Designing a minibinder against a mycobacterial monooxygenase

An aspartate in a surface loop is the landmark of this site, which also takes in two phenylalanines and several glutamates. The target is the antibiotic biosynthesis monooxygenase of the Mycobacterium simiae complex, and the binder is a helical minibinder of 84 residues.

Target sequence: MTVTVILELNFKPEEVAAGRELMGRALQDTRAFDGNVRTDVLIDEDDEAHWLVYEIWETIEADEAYRSFRAGEGKLTQLPPLLASPPVKKRYLTSDV

Starting binder: SNLSDAEQAKELAKEFDEIAKKEKISEDDIEKLIDIILGVQRLLRKARAEGGSDEALRDVIIIRQLIRNMFAKLRAAKEKLAAQ

Co-folded model of the target and the binder:
Amino acid sequence: MTVTVILELNFKPEEVAAGRELMGRALQDTRAFDGNVRTDVLIDEDDEAHWLVYEIWETIEADEAYRSFRAGEGKLTQLPPLLASPPVKKRYLTSDV
Amino acid sequence: SNLSDAEQAKELAKEFDEIAKKEKISEDDIEKLIDIILGVQRLLRKARAEGGSDEALRDVIIIRQLIRNMFAKLRAAKEKLAAQ
């Protein structure tokens, strides 16, 4: 069963360009991580500093392994200084509704 | 002689299987299984960076299949731990 993860980012307005460059590199690793079905960046049309990173993973285990990667060797230490607030992450299950 | 990325991934898969087949699984075992998967993911990134040849493409296909098998076995190991 696939899982969906939505990561909400709010960049400091003066750091949006740096955030774009950092996330561009980081999400290459995300998309290359086996088990990632797709990852899209959705940018709020009224606020370029407000992003949703939309991720689909083949399995919960793939998402968990990716999280472990980001907790260790893949940690994005340069990201927190660019943010106006802590990132918000939530995982959703697919429904047949 | 040096092992290809796919051969290295197969060796890690054997190590993974030795842990995953244990009758009783600990939390530490789950962590070790995840660490092995991350090592195989690193080999996948390396194989993709080596690019374009038929051999590199075959390595990528093999490594991806091993990772999918490992995810299925990790789920089974987690279920075994929960049932203990």
């Amino acid at each position: 069963m696939t899982v969906t993860v939505i990561l909400e980012l709010n960049f400091k307005p003066e750091e949006v360009a740096a955030g774009r460059e950092l996330m561009g590199r980081a999400l290459q690793d995300t998309r290359a991580f086996d088990g990632n079905v797709r990852t899209d960046v959705l940018i709020d049309e009224d606020d370029e500093a407000h992003w949703l990173v939309y991720e689909i993973w083949e399995t919960i285990e793939a998402d968990e392994a990716y999280r472990s990667f980001r907790a260790g060797e893949g940690k994005l230490t340069q990201l927190p200084p660019l943010l106006a607030s802590p990132p918000v992450k939530k995982r959703y299950l697919t429904s047949d509704v | 002689s040096n092992l290809s990325d796919a051969e290295q991934a197969k060796e890690l898969a054997k190590e993974f299987d030795e842990i995953a087949k244990k009758e009783k699984i600990s939390e530490d075992d789950i962590e070790k299984l995840i660490d092995i998967i991350l090592g195989v993911q690193r080999l996948l990134r390396k194989a993709r960076a080596e690019g374009g040849s038929d051999e590199a493409l075959r390595d990528v296909i093999i490594i991806r299949q091993l990772i999918r098998n490992m995810f299925a076995k990790l789920r089974a190991a987690k279920e075994k731990l929960a049932a203990q």

That aspartate, target D34, is ringed by Q41 and L44 from the binder's second helix and R64 and I67 from its third. Each candidate below mutates the reference, meaning the best binder so far. Every structure and outcome here is a computed view of the interface, not a laboratory measurement.

1. What consequence does K78→R have for binding to the target? Prediction: binding becomes weaker. On the binder's third helix, K78 forms salt bridges with target E61 and E64, whereas arginine keeps only the bridge to E64. The charge is the same, so the lysine's compact tip probably fits between these carboxylates better than a broad guanidinium group does.

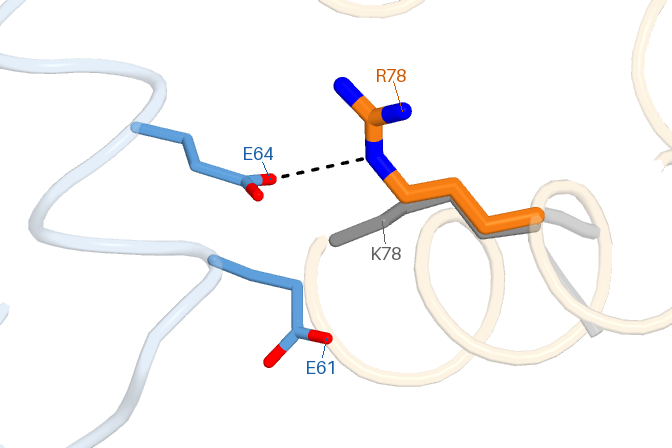
Binder K78→R beside target E61 and E64, with the old side chain in gray, the new one in orange and target residues in blue. In every panel, a dashed line is a polar contact in that particular model; the text follows the consensus of the predictions, so the two can differ.

2. How would L38→V with K78→E change the binder's engagement with the target? Prediction: it weakens engagement greatly. In the reference, second-helix L38 rests against target F33, A65, S68 and F69, but the candidate cannot be placed reliably. A negative charge facing target E61 and E64 is the natural suspect, although this pair does not separate it from the smaller valine.

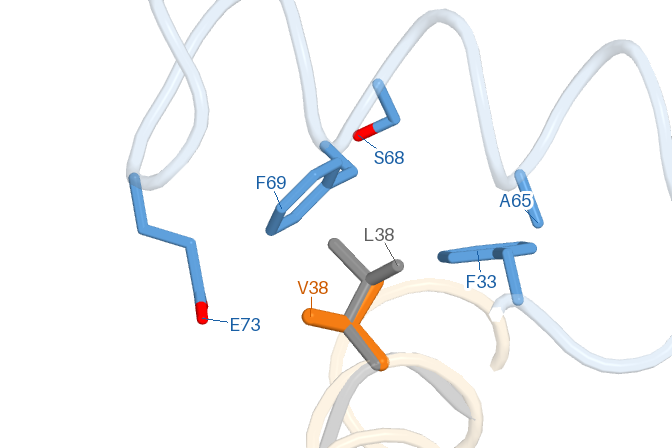
Binder L38→V, overlaid on the reference pose, with target F33, A65, S68 and F69.

3. Consider K78→A. Does it raise, lower, or preserve binding? Prediction: it lowers binding sharply. Alanine can form neither salt bridge to target E61 and E64, and no dependable binding arrangement emerges. Since this mutation adds no repulsion or bulk, the lysine's attraction itself appears to anchor the binder.

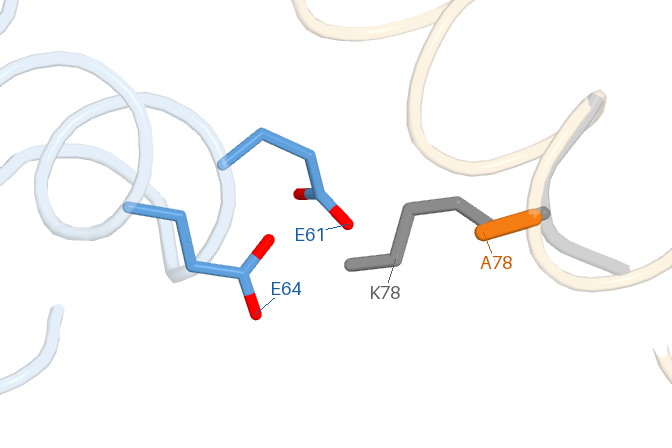
Binder K78→A, overlaid on the reference pose, with target E61 and E64.

4. Is the I37→F candidate better or worse at binding than the reference, or equivalent? Prediction: it is far worse. Binder I37, on the second helix, only grazes target A65, yet with phenylalanine the whole placement becomes uncertain. The ring may crowd the interface or the binder's own helices, but the contacts do not settle the cause.

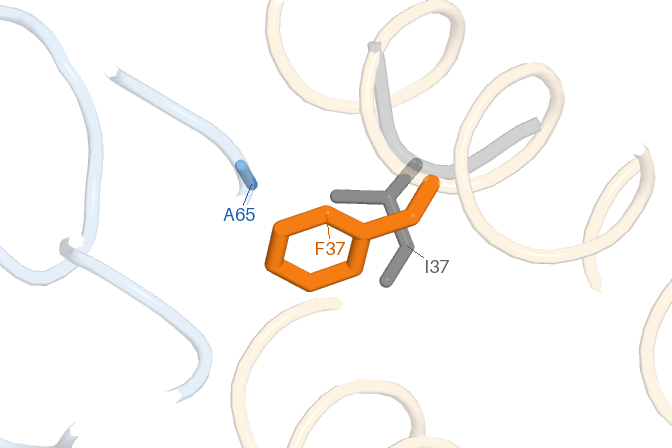
Binder I37→F, overlaid on the reference pose, with target A65.

5. What consequence do I37→E and R42→K together have for binding? Prediction: binding becomes much weaker. One mutation puts a charge in place of a hydrophobic side chain near target A65, and the other shortens the second-helix residue that pairs with target E73. Either could hurt, and there is no trustworthy model of the complex to help distinguish them.

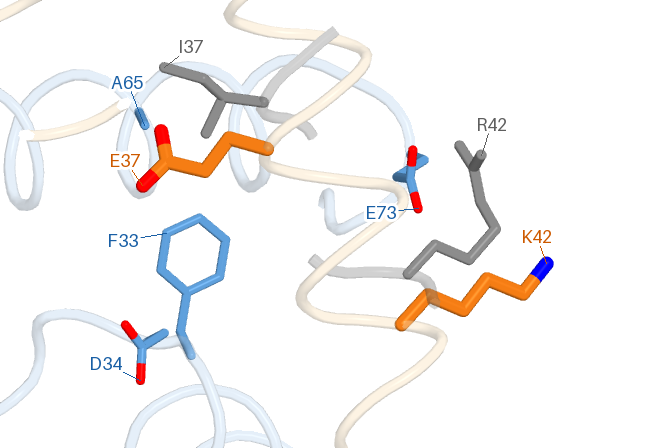
Binder I37→E and R42→K, overlaid on the reference pose, with target F33, D34, A65 and E73.

6. How would D5→L with L38→V change engagement with the target? Prediction: it strengthens engagement, and this candidate becomes the reference. Binder position 5, on the first helix, makes no lasting target contact before or after. V38 still touches target A65 and F69 but gives up F33 and S68. Elsewhere, binder R45 settles against target F69, binder R68 gains a salt bridge to target D34, and binder F71 loses contact with target A65. The smaller valine may let the helices seat differently, though neither mutation can be credited alone. Its acceptance here also points to K78→E as the main problem in candidate 2.

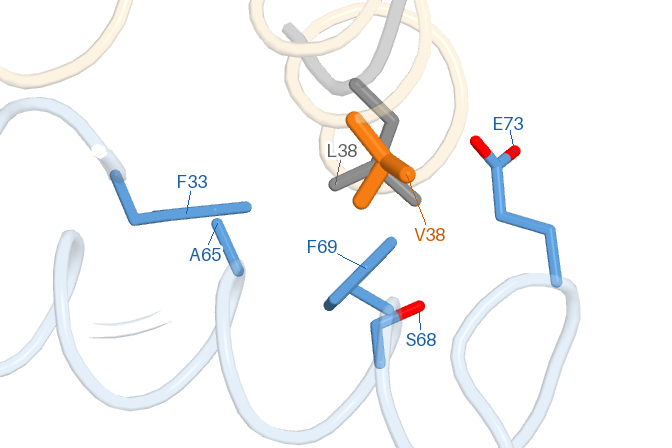
Binder L38→V with target F33, A65, S68 and F69.

7. Consider L44→P with R45→H. Does the pair raise, lower, or preserve binding? Prediction: it lowers binding greatly. Proline loses the leucine's contact with target D34. Histidine gives up the arginine's hold on target F69 and E73 and merely brushes target D29. Binder R48 also loses its hydrogen bond to the backbone of target A32. Proline may distort the second helix, but its effect cannot be separated from the loss of the arginine.

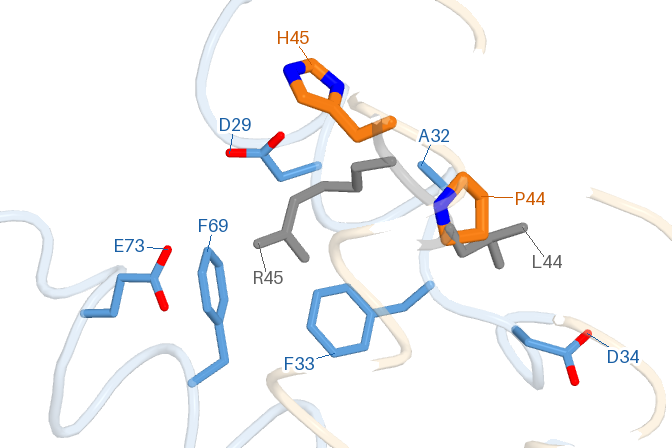
Binder L44→P and R45→H with target D29, A32, D34, F69 and E73.

8. Is the L44→M candidate better or worse at binding than the reference, or equivalent? Prediction: it is far worse. Leucine sits firmly against target D34, while methionine hardly meets it, and binder R64 loses its close packing there too. Both side chains are hydrophobic, so leucine's branched, less flexible shape seems to be what supports the cluster around the aspartate.

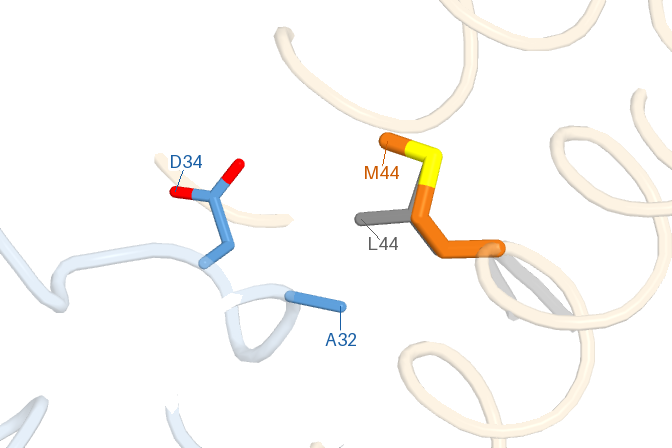
Binder L44→M with target A32 and D34.

9. What consequence does R42→K alone have for binding? Prediction: binding becomes weaker. In the reference, binder R42 lies against target E73 and forms a salt bridge with it, whereas lysine makes only glancing contact. Arginine's longer reach probably matters here. The preference is the reverse of that at binder position 78, so the two basic residues are not interchangeable at either place.

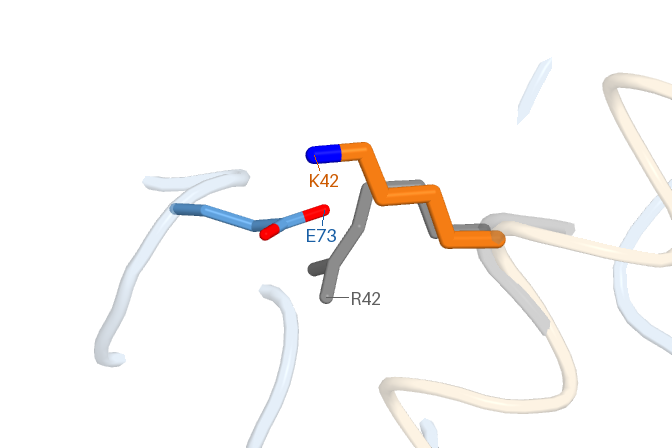
Binder R42→K with target E73.

10. How would R42→Y with K78→Y change engagement with the target? Prediction: it weakens engagement severely. Neutral tyrosines cannot replace the salt bridges from binder R42 to target E73 and from binder K78 to target E61 and E64, and the candidate finds no well-defined position. Lost charge pairing is a likely cause, with each mutation's share unknown.

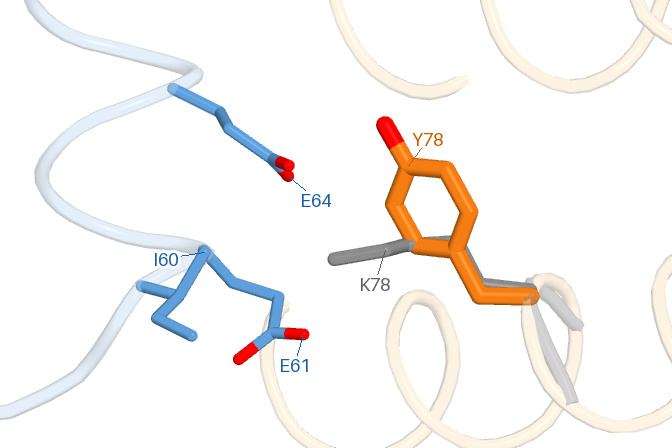
Binder K78→Y, overlaid on the reference pose, with target I60, E61 and E64.

11. Consider K78→A in the reference that now carries L5 and V38. Does it raise, lower, or preserve binding? Prediction: it lowers binding sharply. As in candidate 3, removing the partner of target E61 and E64 leaves the binder without a reliable placement. The contacts gained in candidate 6 apparently cannot make up for this lysine.

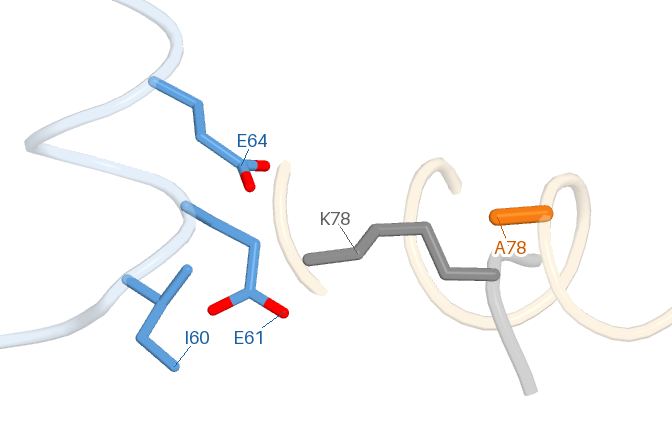
Binder K78→A with target I60, E61 and E64.

12. Is the R48→S candidate better or worse at binding than the reference, or equivalent? Prediction: it is worse. From the binder's second helix, R48 donates a hydrogen bond to the backbone of target A32, while serine makes no persistent contact. Serine can form hydrogen bonds too, but it is presumably too short to span this gap.

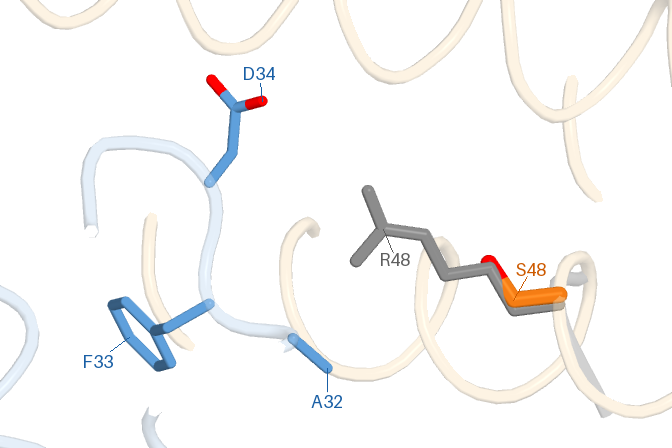
Binder R48→S with target A32, F33 and D34.

13. What consequence does R64→Q have for binding? Prediction: binding becomes weaker. Binder R64 presses against target D34 and pairs with its charge, whereas glutamine offers only a hydrogen bond. Binder L44 also loses contact with target D34, and binder R68 loses its salt bridge to target E58. The arginine seems both to complement the aspartate and to steady neighboring contacts.

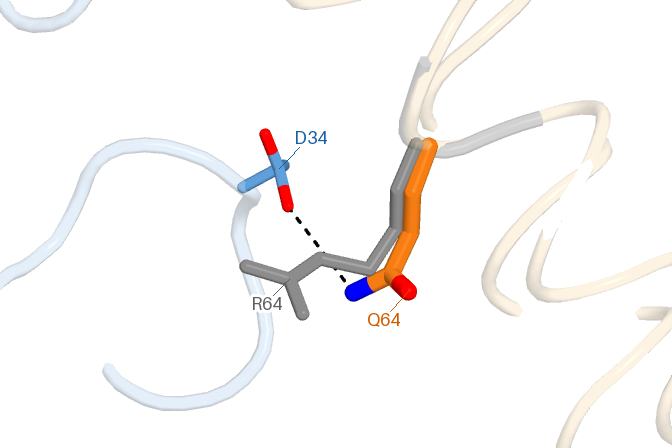
Binder R64→Q with target D34.

14. How would V38→Y with K78→W change engagement with the target? Prediction: it weakens engagement greatly. No convincing complex emerges. Tyrosine may be too large for the valine's place against target A65 and F69, and tryptophan cannot form salt bridges to target E61 and E64. Losing the lysine is already very costly in candidate 11, so this pair says little about the tyrosine itself.

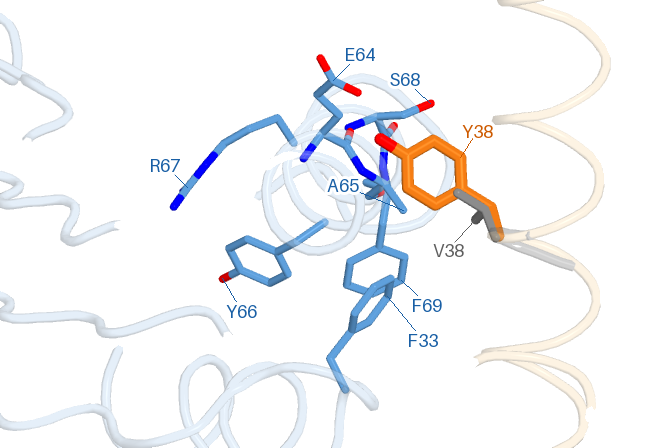
Binder V38→Y, overlaid on the reference pose, with target F33, A65, S68, F69 and their neighbors.

15. Consider F71→Y. Does it raise, lower, or preserve binding? Prediction: it raises binding, and this candidate becomes the reference. On the binder's third helix, the ring keeps its contacts with target E61 and A62, and the tyrosine adds a hydrogen bond to the backbone of target D34. Binder V38 loses contact with target A65, but giving the new hydroxyl a polar partner while preserving the ring's fit appears to outweigh that.

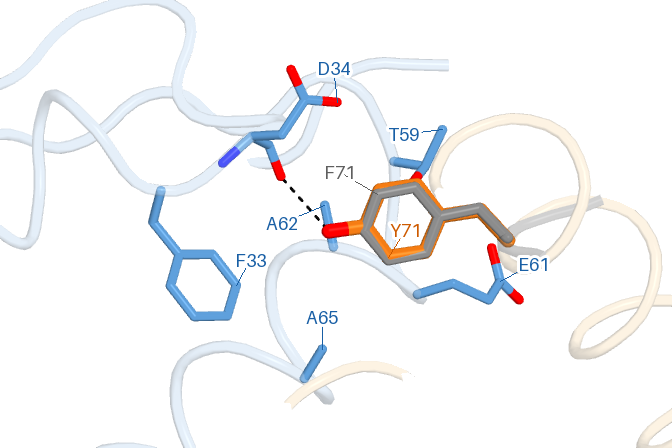
Binder F71→Y with target F33, D34, E61, A62 and A65.

16. Is the R45→E candidate better or worse at binding than the reference, or equivalent? Prediction: it is far worse. Binder R45 leans on target F69 and forms a salt bridge with target E73. Glutamate loses both interactions and sits near target D29, where the like charges probably repel. Closer contact of binder V38 with target A65 and of binder R42 with target E73 does not compensate.

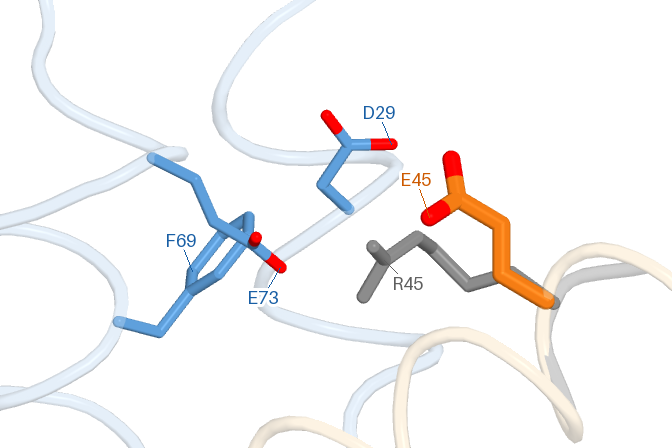
Binder R45→E with target D29, F69 and E73.

17. What consequence do R48→P and I67→F together have for binding? Prediction: binding becomes much weaker. In this reference, binder R48 only skims target A32 and D34, and proline loses even that. Phenylalanine touches target D34 as the isoleucine does, but binder R64 no longer nestles against that aspartate. Proline may disturb the second helix, or the ring may crowd R64, and the pair cannot tell us which.

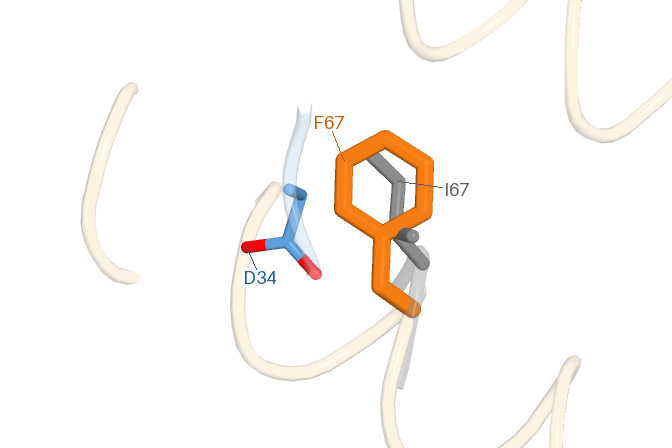
Binder I67→F with target D34.

The best design overall is candidate 15, which carries D5→L, L38→V and F71→Y. It is predicted to bind far better than the starting binder, and its interface is modelled with confidence.

Final binder: SNLSLAEQAKELAKEFDEIAKKEKISEDDIEKLIDIIVGVQRLLRKARAEGGSDEALRDVIIIRQLIRNMYAKLRAAKEKLAAQ

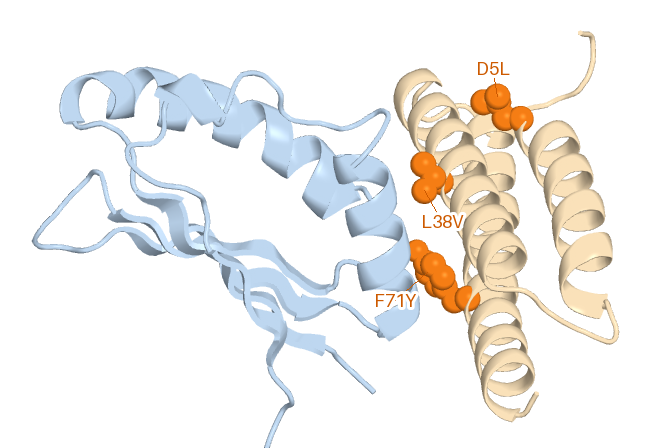
The final complex, with the target in pale blue, the binder in pale orange and the side chains changed by D5→L, L38→V and F71→Y as orange spheres.

The predictions favor a binder that encloses target D34 and meets the nearby glutamates with positive charge. Around the aspartate, binder L44 and I67 supply branched hydrophobic surfaces, R64 and R68 supply salt bridges, and Q41 and Y71 hydrogen-bond to its backbone. Lysine is favored at binder position 78, between target E61 and E64, and arginine at binder positions 42 and 45, facing target E73. Binder R68 also reaches target E58, and binder Y71, L74 and R75 cover target E61, although the roles of binder Q41, R68, L74 and R75 rest on modelled contacts alone. A modest hydrophobic residue such as valine suits binder position 38, beside target F69, and arginine is preferred to serine at position 48.

The predictions disfavor replacing binder K78, placing an acid at position 45 or putting phenylalanine at position 37. Prolines in the second helix also look risky, though they appear only alongside other mutations. Even conservative swaps such as K78→R, R42→K and L44→M reduce predicted binding, which suggests that this site selects for the reach and shape of a side chain as well as its charge or hydrophobicity.